The target is a bacterial RNA-binding protein with the sequence: MSRHFFIDAYNVIRSSDRLSLGPLDQQREKLLSFVEYVLASGSSRTAATIVFDGKPGRFLPRPRPRIRIIFSVDKDADTILKNLIDDLRYPQTAVVVTNDRAIQKWVRGAKASVLSCKEFLSIKKKTSPAQPSDKIDPMAANTITKDLEKIWLKKK

The starting design is a 63-residue minibinder: MKYTKEDLELFSDMERANRIYDKALDLYEKQGISPADALVHFQKQPPMLELNKRMKEFNKKYQ

Co-folded model of the target and the binder:
Amino acid sequence: MSRHFFIDAYNVIRSSDRLSLGPLDQQREKLLSFVEYVLASGSSRTAATIVFDGKPGRFLPRPRPRIRIIFSVDKDADTILKNLIDDLRYPQTAVVVTNDRAIQKWVRGAKASVLSCKEFLSIKKKTSPAQPSDKIDPMAANTITKDLEKIWLKKK
Amino acid sequence: MKYTKEDLELFSDMERANRIYDKALDLYEKQGISPADALVHFQKQPPMLELNKRMKEFNKKYQ
């Protein structure tokens, strides 16, 4: 079963003395490095979406495989997380990482799973290293690339 | 802190890319592609590669 972690970054960072040290951009980078570690320990089908509260600051994190990054900017991070889960066709594959009990109740009502921040930060590397794999059928990949080109050509 | 016009355009394009990805999830699902594999494929598309270059330039400007 593939999993997709949806991470409330502020909540996770504030729950850890180690992650909450230093300036905001360093805190964000430490969390991203930990999420990379978690995904490297899982199957190649495990992914994460991290919602950072606020604006990017002076540093934009580098892209990482299987990690999607969203900055809330003028919106509340809780609202973005709820909308992401509401838009899922198969919420049973989603695991929301937060200590906020109201969000946890909402997430369970939406048929997704919850991890506390402590539970998430306690995840340990599996014995088998994840290996890169090309799992996408080349014909399907080409079809989607052509569809995406049409979408990107629309007016901004 | 103030952002330049170029910075604001970058952030706007990043948000647009997020909206396109959310719409694209249906395309990937129809082909039986997992969300994890979808993200890897989407991040390799030419507009995303261009965004990554602009993000690196942003970081150099404010290092």

The site takes in a target loop around P56 to L60, a stretch from R66 to I70 that runs into a strand, and a helix bearing I144, L148 and W152. Arginines, including R45, R68 and R89, lie around it. The binder meets this surface with three helices and their adjoining loops, and every swap is named by its binder position. Structures and effects on binding all come from computation, with an interface score standing in for experiment.

The first mutant, A36S, is level with the starting design by the score. Binder A36, in the second helix, rests against target R45 and R66. Serine keeps that packing and adds hydrogen bonds to R66 and to the backbone of target S44 and T46. The hydroxyl fits, but its bonds may only repay the cost of taking it out of water. The starting design stays.

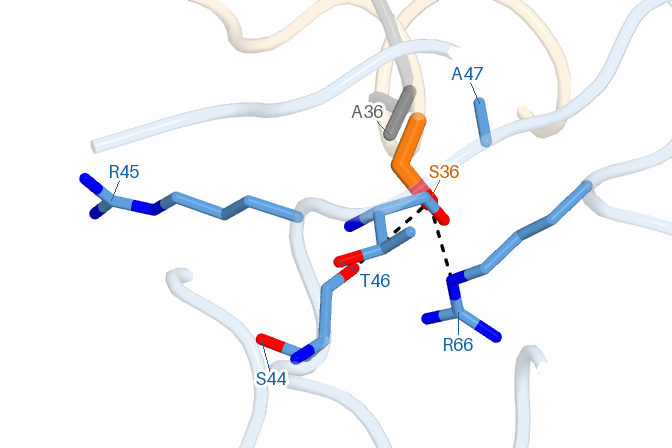
A36S, with the old side chain in gray, the new one in orange, and target S44, R45, T46, A47 and R66 in blue. The close-ups each come from a single predicted structure, whose polar contacts are dashed; the text goes by what most predictions agree on, which may be fewer bonds.

Y62Q leaves predicted binding about where it was. The tyrosine, near the end of the third helix, lies against target R58. Glutamine touches both R58 and F59 of the target and hydrogen-bonds to R58 through its own backbone, while binder Q63 also reaches F59. An aromatic ring seems dispensable here, and the swap is not kept.

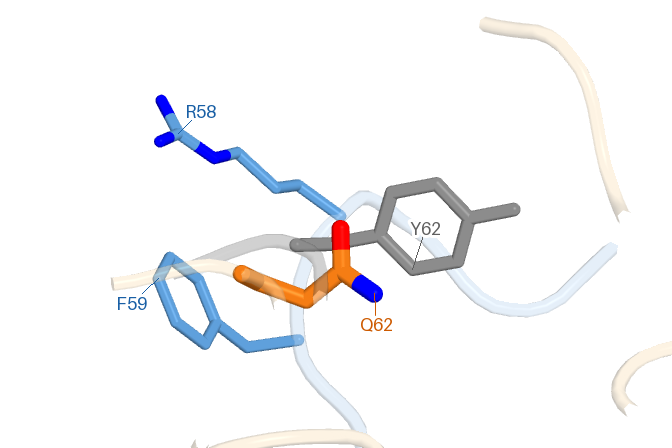
Y62Q beside target R58 and F59.

Q31R is predicted to strengthen binding. At the end of the first helix, glutamine touches target A140 and I144; arginine lies against I144, which its long aliphatic stem can cover while the charged tip stays wet. Elsewhere, binder S34 meets target R45 and binder P35 meets target H4, although binder E29 loses its salt bridge to target R89. The gain may owe more to this resettling than to the arginine's own contact. This mutant becomes the best design so far.

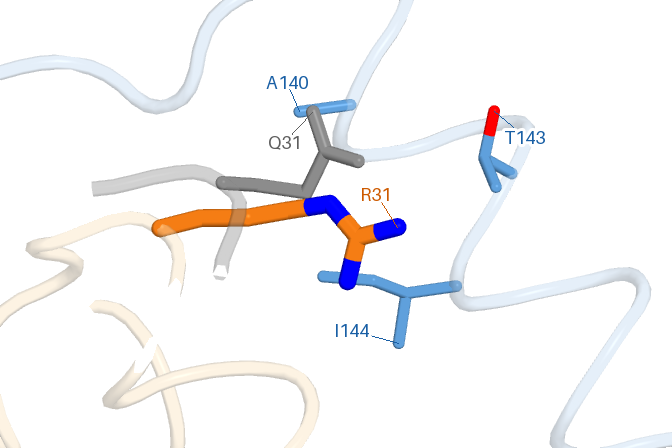
Q31R with target A140, T143 and I144.

With N59E, the design is far inferior by the score. Binder N59, in the third helix, packs against target F59 and L60 and hydrogen-bonds to the backbone of L60. The glutamate mutant cannot be placed reliably on the target, so its contacts are unknown. Plausibly a longer, charged side chain that cannot donate a hydrogen bond is a poor substitute for a compact amide against this loop. N59 remains.

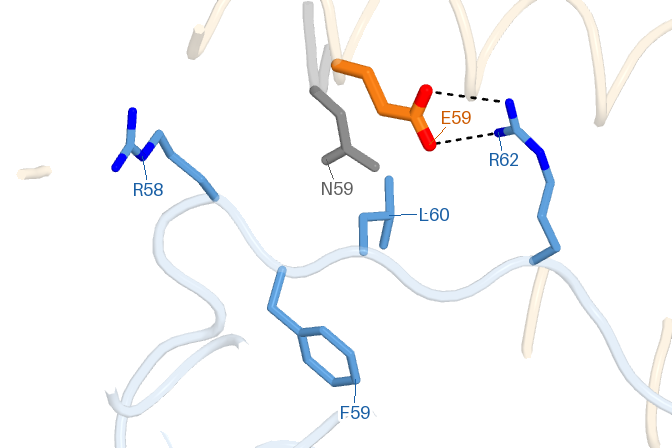
N59E near target R58, F59, L60 and R62.

R31M is predicted to weaken binding, so the arginine stays. Methionine spreads over target A140, T143 and I144, where arginine touched only I144, and the salt bridge from binder E29 to target R89 returns. However, binder L27 leaves target I144, P35 leaves target H4, and Y3 loses a hydrogen bond to the backbone of target P56. The H4 contact has now come and gone with the arginine, suggesting that position 31 affects how the binder sits. Wider local packing does not guarantee a better interface.

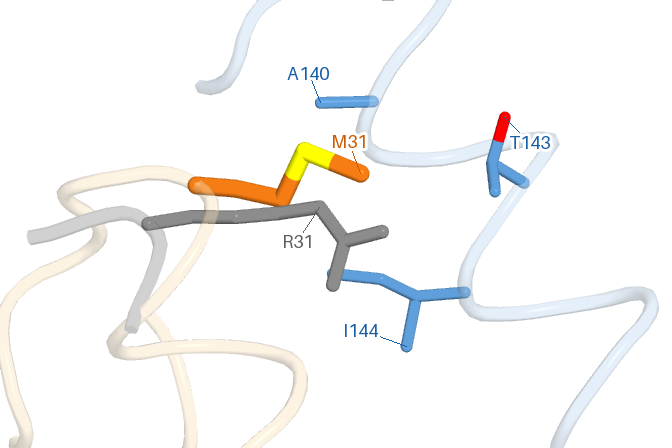
R31M against target A140, T143 and I144.

The score barely distinguishes R16Q from the best design so far. Binder R16, in the first helix, hydrogen-bonds to the backbone of target W152 and K154 and touches K156. Glutamine gives these up for contact with target K155, and binder V40 picks up target P65. Bonds to the end of the target chain may be worth little because such ends tend to be mobile. The swap is set aside.

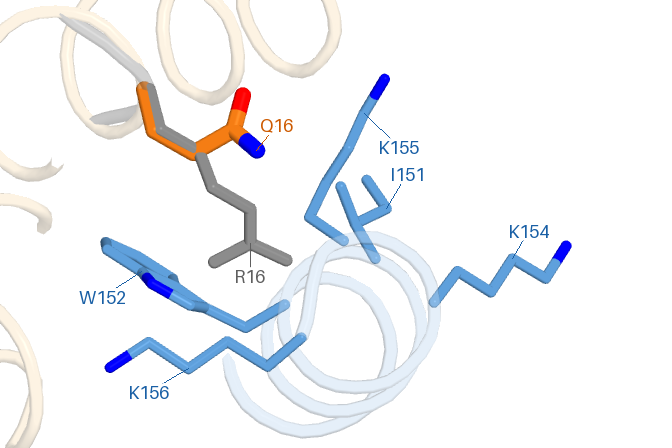
R16Q alongside target I151, W152, K154, K155 and K156.

P35A is superior by the score and is carried forward with R31. Both proline and alanine touch target H4 from the start of the second helix, and the only other change is that binder R16 leaves target K156. The contacts do not explain the gain. One possibility is that the smaller residue, free of proline's ring, lets the helix settle more comfortably.

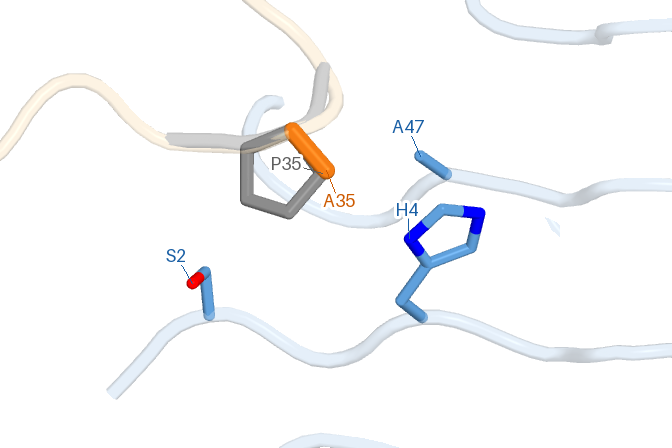
P35A near target S2, H4 and A47.

For Y21F, the prediction is stronger binding. The ring at this first-helix position lies against target R68 with or without its hydroxyl. No hydrogen bond to the target is seen for that hydroxyl, so removing it may spare a desolvation cost while preserving the favorable pairing of an aromatic ring with arginine.

The surroundings shift as well. Binder E29 gains packing on target Y90 and binder A36 on target A47, while binder D22 is no longer close to the like charge of target D87. Binder Y3 moves its hydrogen bond from the backbone of target P56 to that of G57, and L27 loses target I144. F21 joins R31 and A35 in the best design so far.

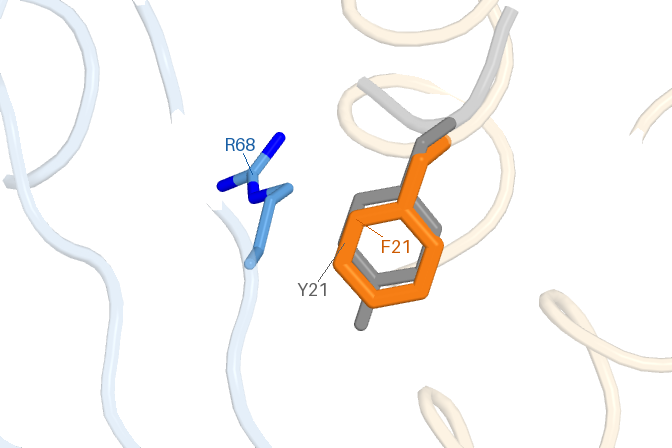
Y21F against target R68.

F11Y is predicted to weaken binding greatly. Binder F11, earlier in the first helix, sits against target P56 and L60. Tyrosine keeps only P56, and binder F58 also loses its contact with target F59. The hydroxyl probably adds bulk and polarity to a snug nonpolar patch, disturbing the fit along the loop. Phenylalanine is retained, and it now outranks tyrosine at both 11 and 21.

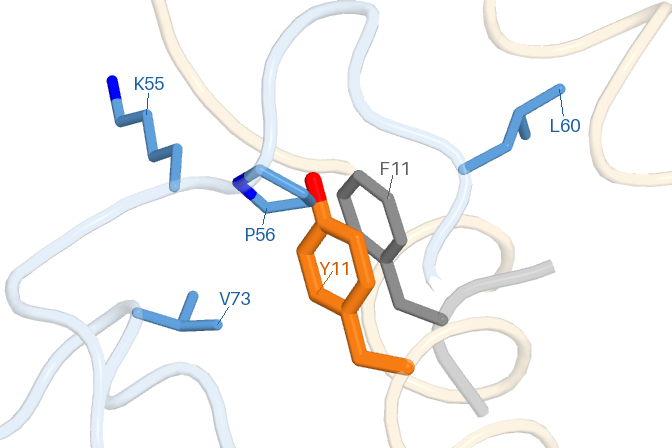
F11Y among target K55, P56, L60 and V73.

A36S, now made alongside the three retained swaps, again has little effect on the score. Here alanine touches target R45, T46, A47 and R66. Serine preserves these contacts and hydrogen-bonds to R66 and the T46 backbone, while binder A17 gains contact with target W152. In both backgrounds the added bonds bring no clear benefit, and alanine stays.

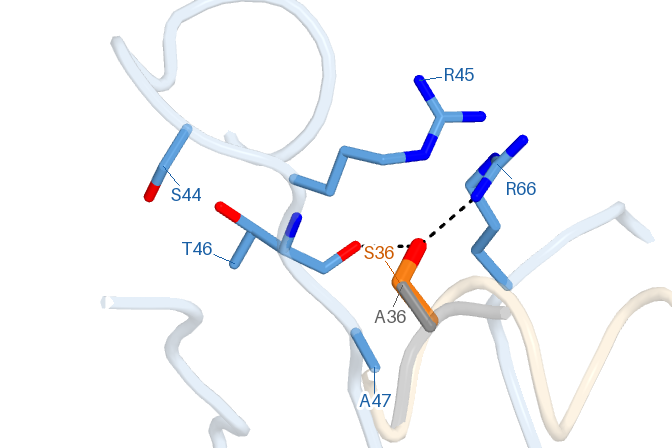
A36S surrounded by target S44, R45, T46, A47 and R66.

Predicted binding is essentially unchanged by D13E. In the best design so far, this first-helix aspartate has no persistent partner on the target. The longer glutamate reaches target W152 with a hydrogen bond, and binder Q45 gains packing on target T145. A bond at the rim competes with water, which may be why it earns so little. D13 is kept.

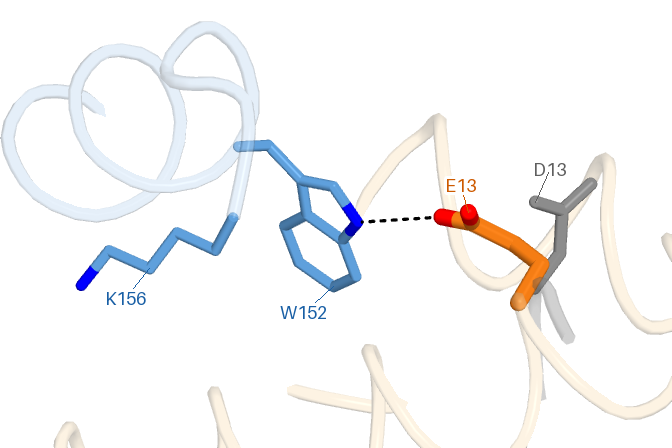
D13E with target W152 and K156.

D37E also comes out about even by the score. Binder D37, in the second helix, touches target I136. Glutamate holds that contact and adds a salt bridge to target R45. The charges are complementary, but ordering two flexible side chains may cost about as much as pairing them returns. The swap is not adopted.

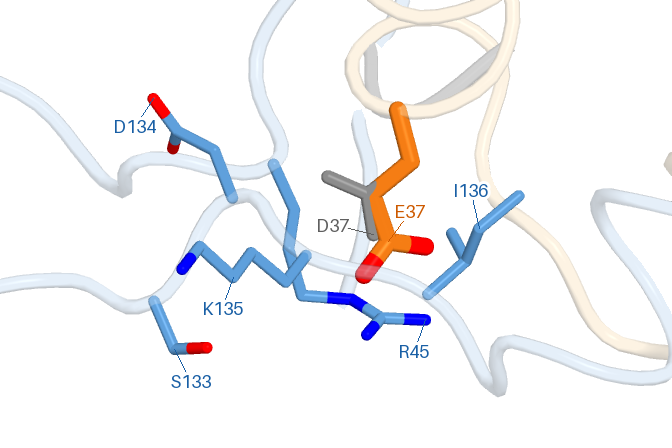
D37E near target R45, S133, D134, K135 and I136.

N52I is far inferior by the score and is dropped. The asparagine, in the third helix, packs against target P63, whereas isoleucine makes no lasting contact with the target. A hydrophobic residue might seem a natural partner for proline, but a side chain branched close to the backbone may be unable to adopt the shape required. The lost contact alone hardly explains so large a fall.

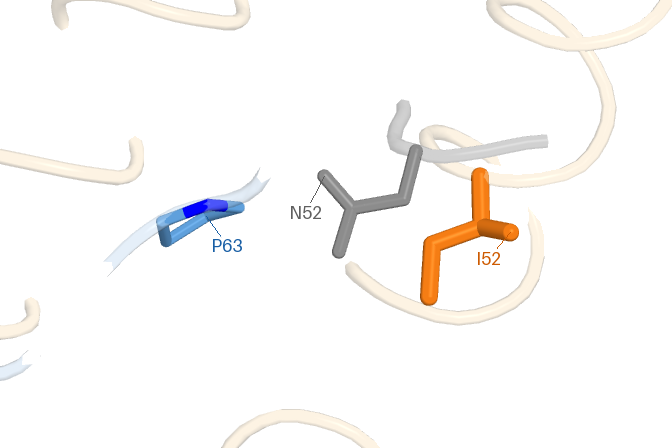
N52I beside target P63.

D37Y neither strengthens nor weakens predicted binding appreciably. Tyrosine touches target I136 just as aspartate does, and its ring finds no further partner. Since aspartate, glutamate and tyrosine all perform alike, position 37 appears to have room to spare and no particular need for charge. Aspartate remains.

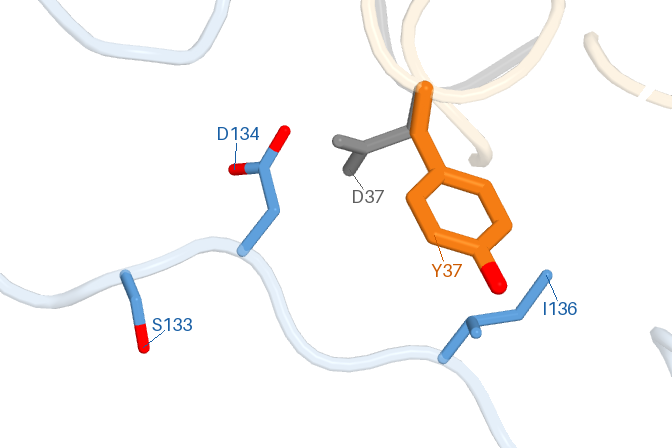
D37Y with target S133, D134 and I136.

By the score, R16K roughly ties with the best design so far. At this stage binder R16 hydrogen-bonds to the backbone of target I151. Lysine keeps the positive charge but loses that bond and only grazes target W152, K155 and K156. Together with the glutamine result, this suggests that the arginine's bonds contribute little, though it stays in place.

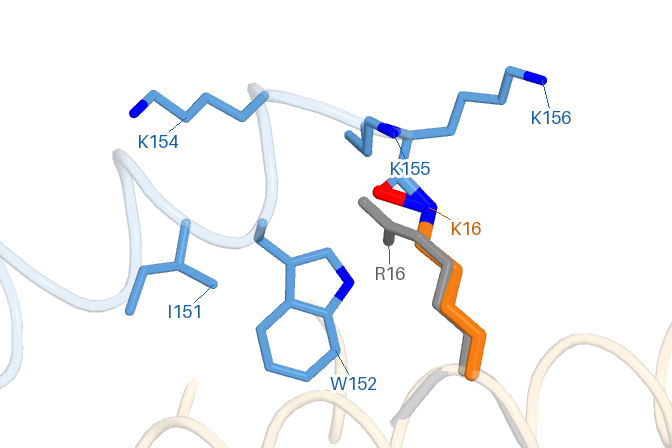
R16K near target I151, W152, K154, K155 and K156.

F58R makes no clear difference to predicted binding. Binder F58, in the third helix, lies across target R58, F59 and L60. Arginine trades this packing for a hydrogen bond to the backbone of target R58. Meanwhile binder Y62 reaches target F59 and N18 hydrogen-bonds to target R68; binder Y3 switches its bond from target G57 back to P56, and A36 loses target A47. The new contacts may offset the lost ring, and the swap is not carried forward.

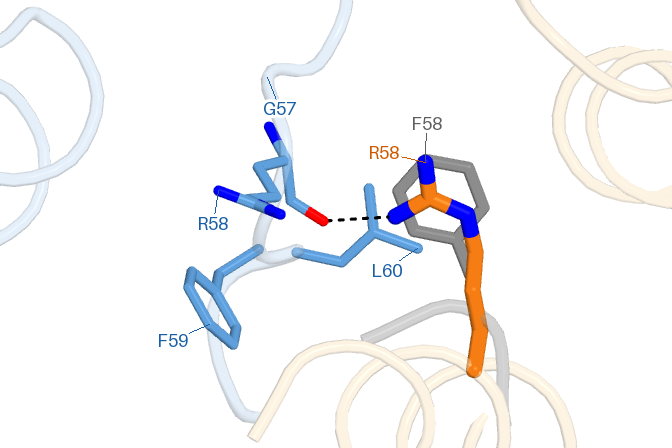
F58R along target G57, R58, F59 and L60.

A large weakening of binding is predicted for N18I. Binder N18, in the first helix, packs against I70 on the target strand. With isoleucine, no dependable bound arrangement emerges. Pairing it with another isoleucine looks reasonable on paper, but its branching may crowd the strand, and it removes a polar group near target R68. Both explanations are tentative, and asparagine is retained.

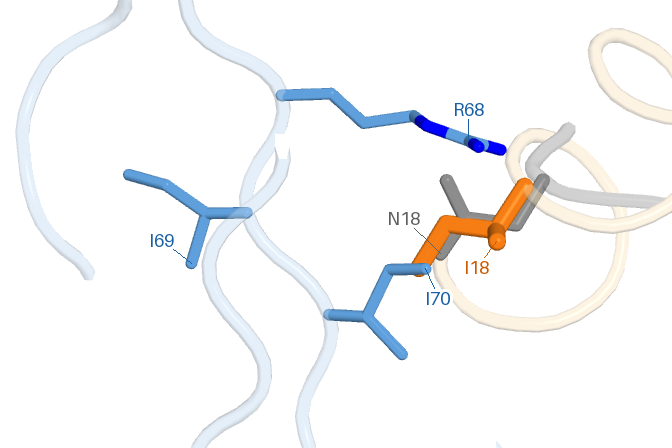
N18I, with the mutant laid onto the earlier design's pose, beside target R68, I69 and I70.

The A36L mutant is far inferior by the score. Alanine nestles among target R45, T46, A47 and R66, while the leucine mutant yields no trustworthy model of the complex. Given that serine is tolerated in both backgrounds, size is the likely problem: there seems to be space for a hydroxyl but not for leucine's branched chain. A36 stays.

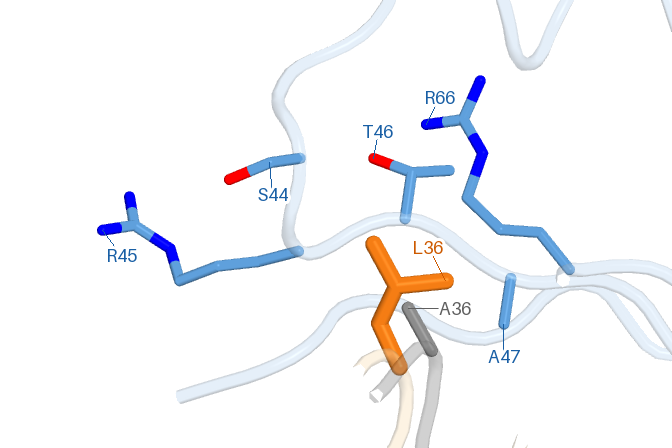
A36L with target S44, R45, T46, A47 and R66.

The best design overall carries Y21F, Q31R and P35A. It is far superior to the starting design by the score, and its interface is predicted with confidence. Its sequence is: MKYTKEDLELFSDMERANRIFDKALDLYEKRGISAADALVHFQKQPPMLELNKRMKEFNKKYQ

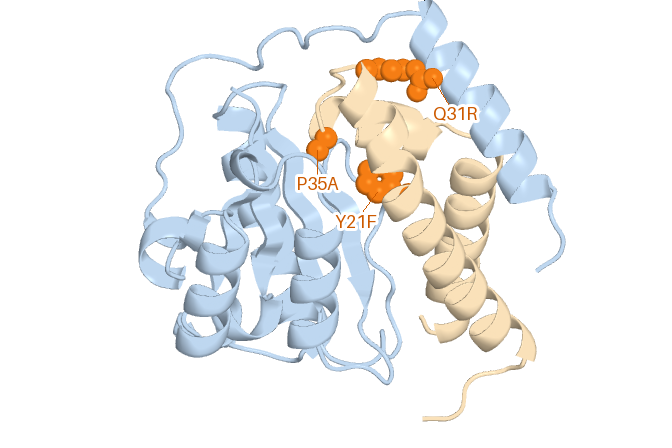
The final complex, with the target in pale blue, the binder in pale orange and the side chains that differ from the start as orange spheres.

For this target, the predictions favor close fit over added bulk or extra polar contacts. Along the target loop, they favor phenylalanine at binder position 11 against P56 and L60, asparagine at 59 bonded to the L60 backbone, and asparagine at 52 against P63. At the target strand, they favor asparagine at 18 beside I70 and phenylalanine at 21 on R68. Position 36 should be small, either alanine or serine. Alanine is preferred to proline at 35, and arginine to glutamine or methionine at 31, beside target I144.

The model also has binder I20, F42, P47 and M48 covering target W152, binder H41 and Q45 hydrogen-bonding to target T145, and binder D22 and D26 pairing with target R68 and R89. These positions were never varied, so their importance is inferred from structure alone. Binder positions 13, 16, 37, 58 and 62 accept the substitutions tried, with no clear reward for new hydrogen bonds or a salt bridge. The predictions argue most strongly against tyrosine at 11, isoleucine at 18 or 52, leucine at 36 and glutamate at 59.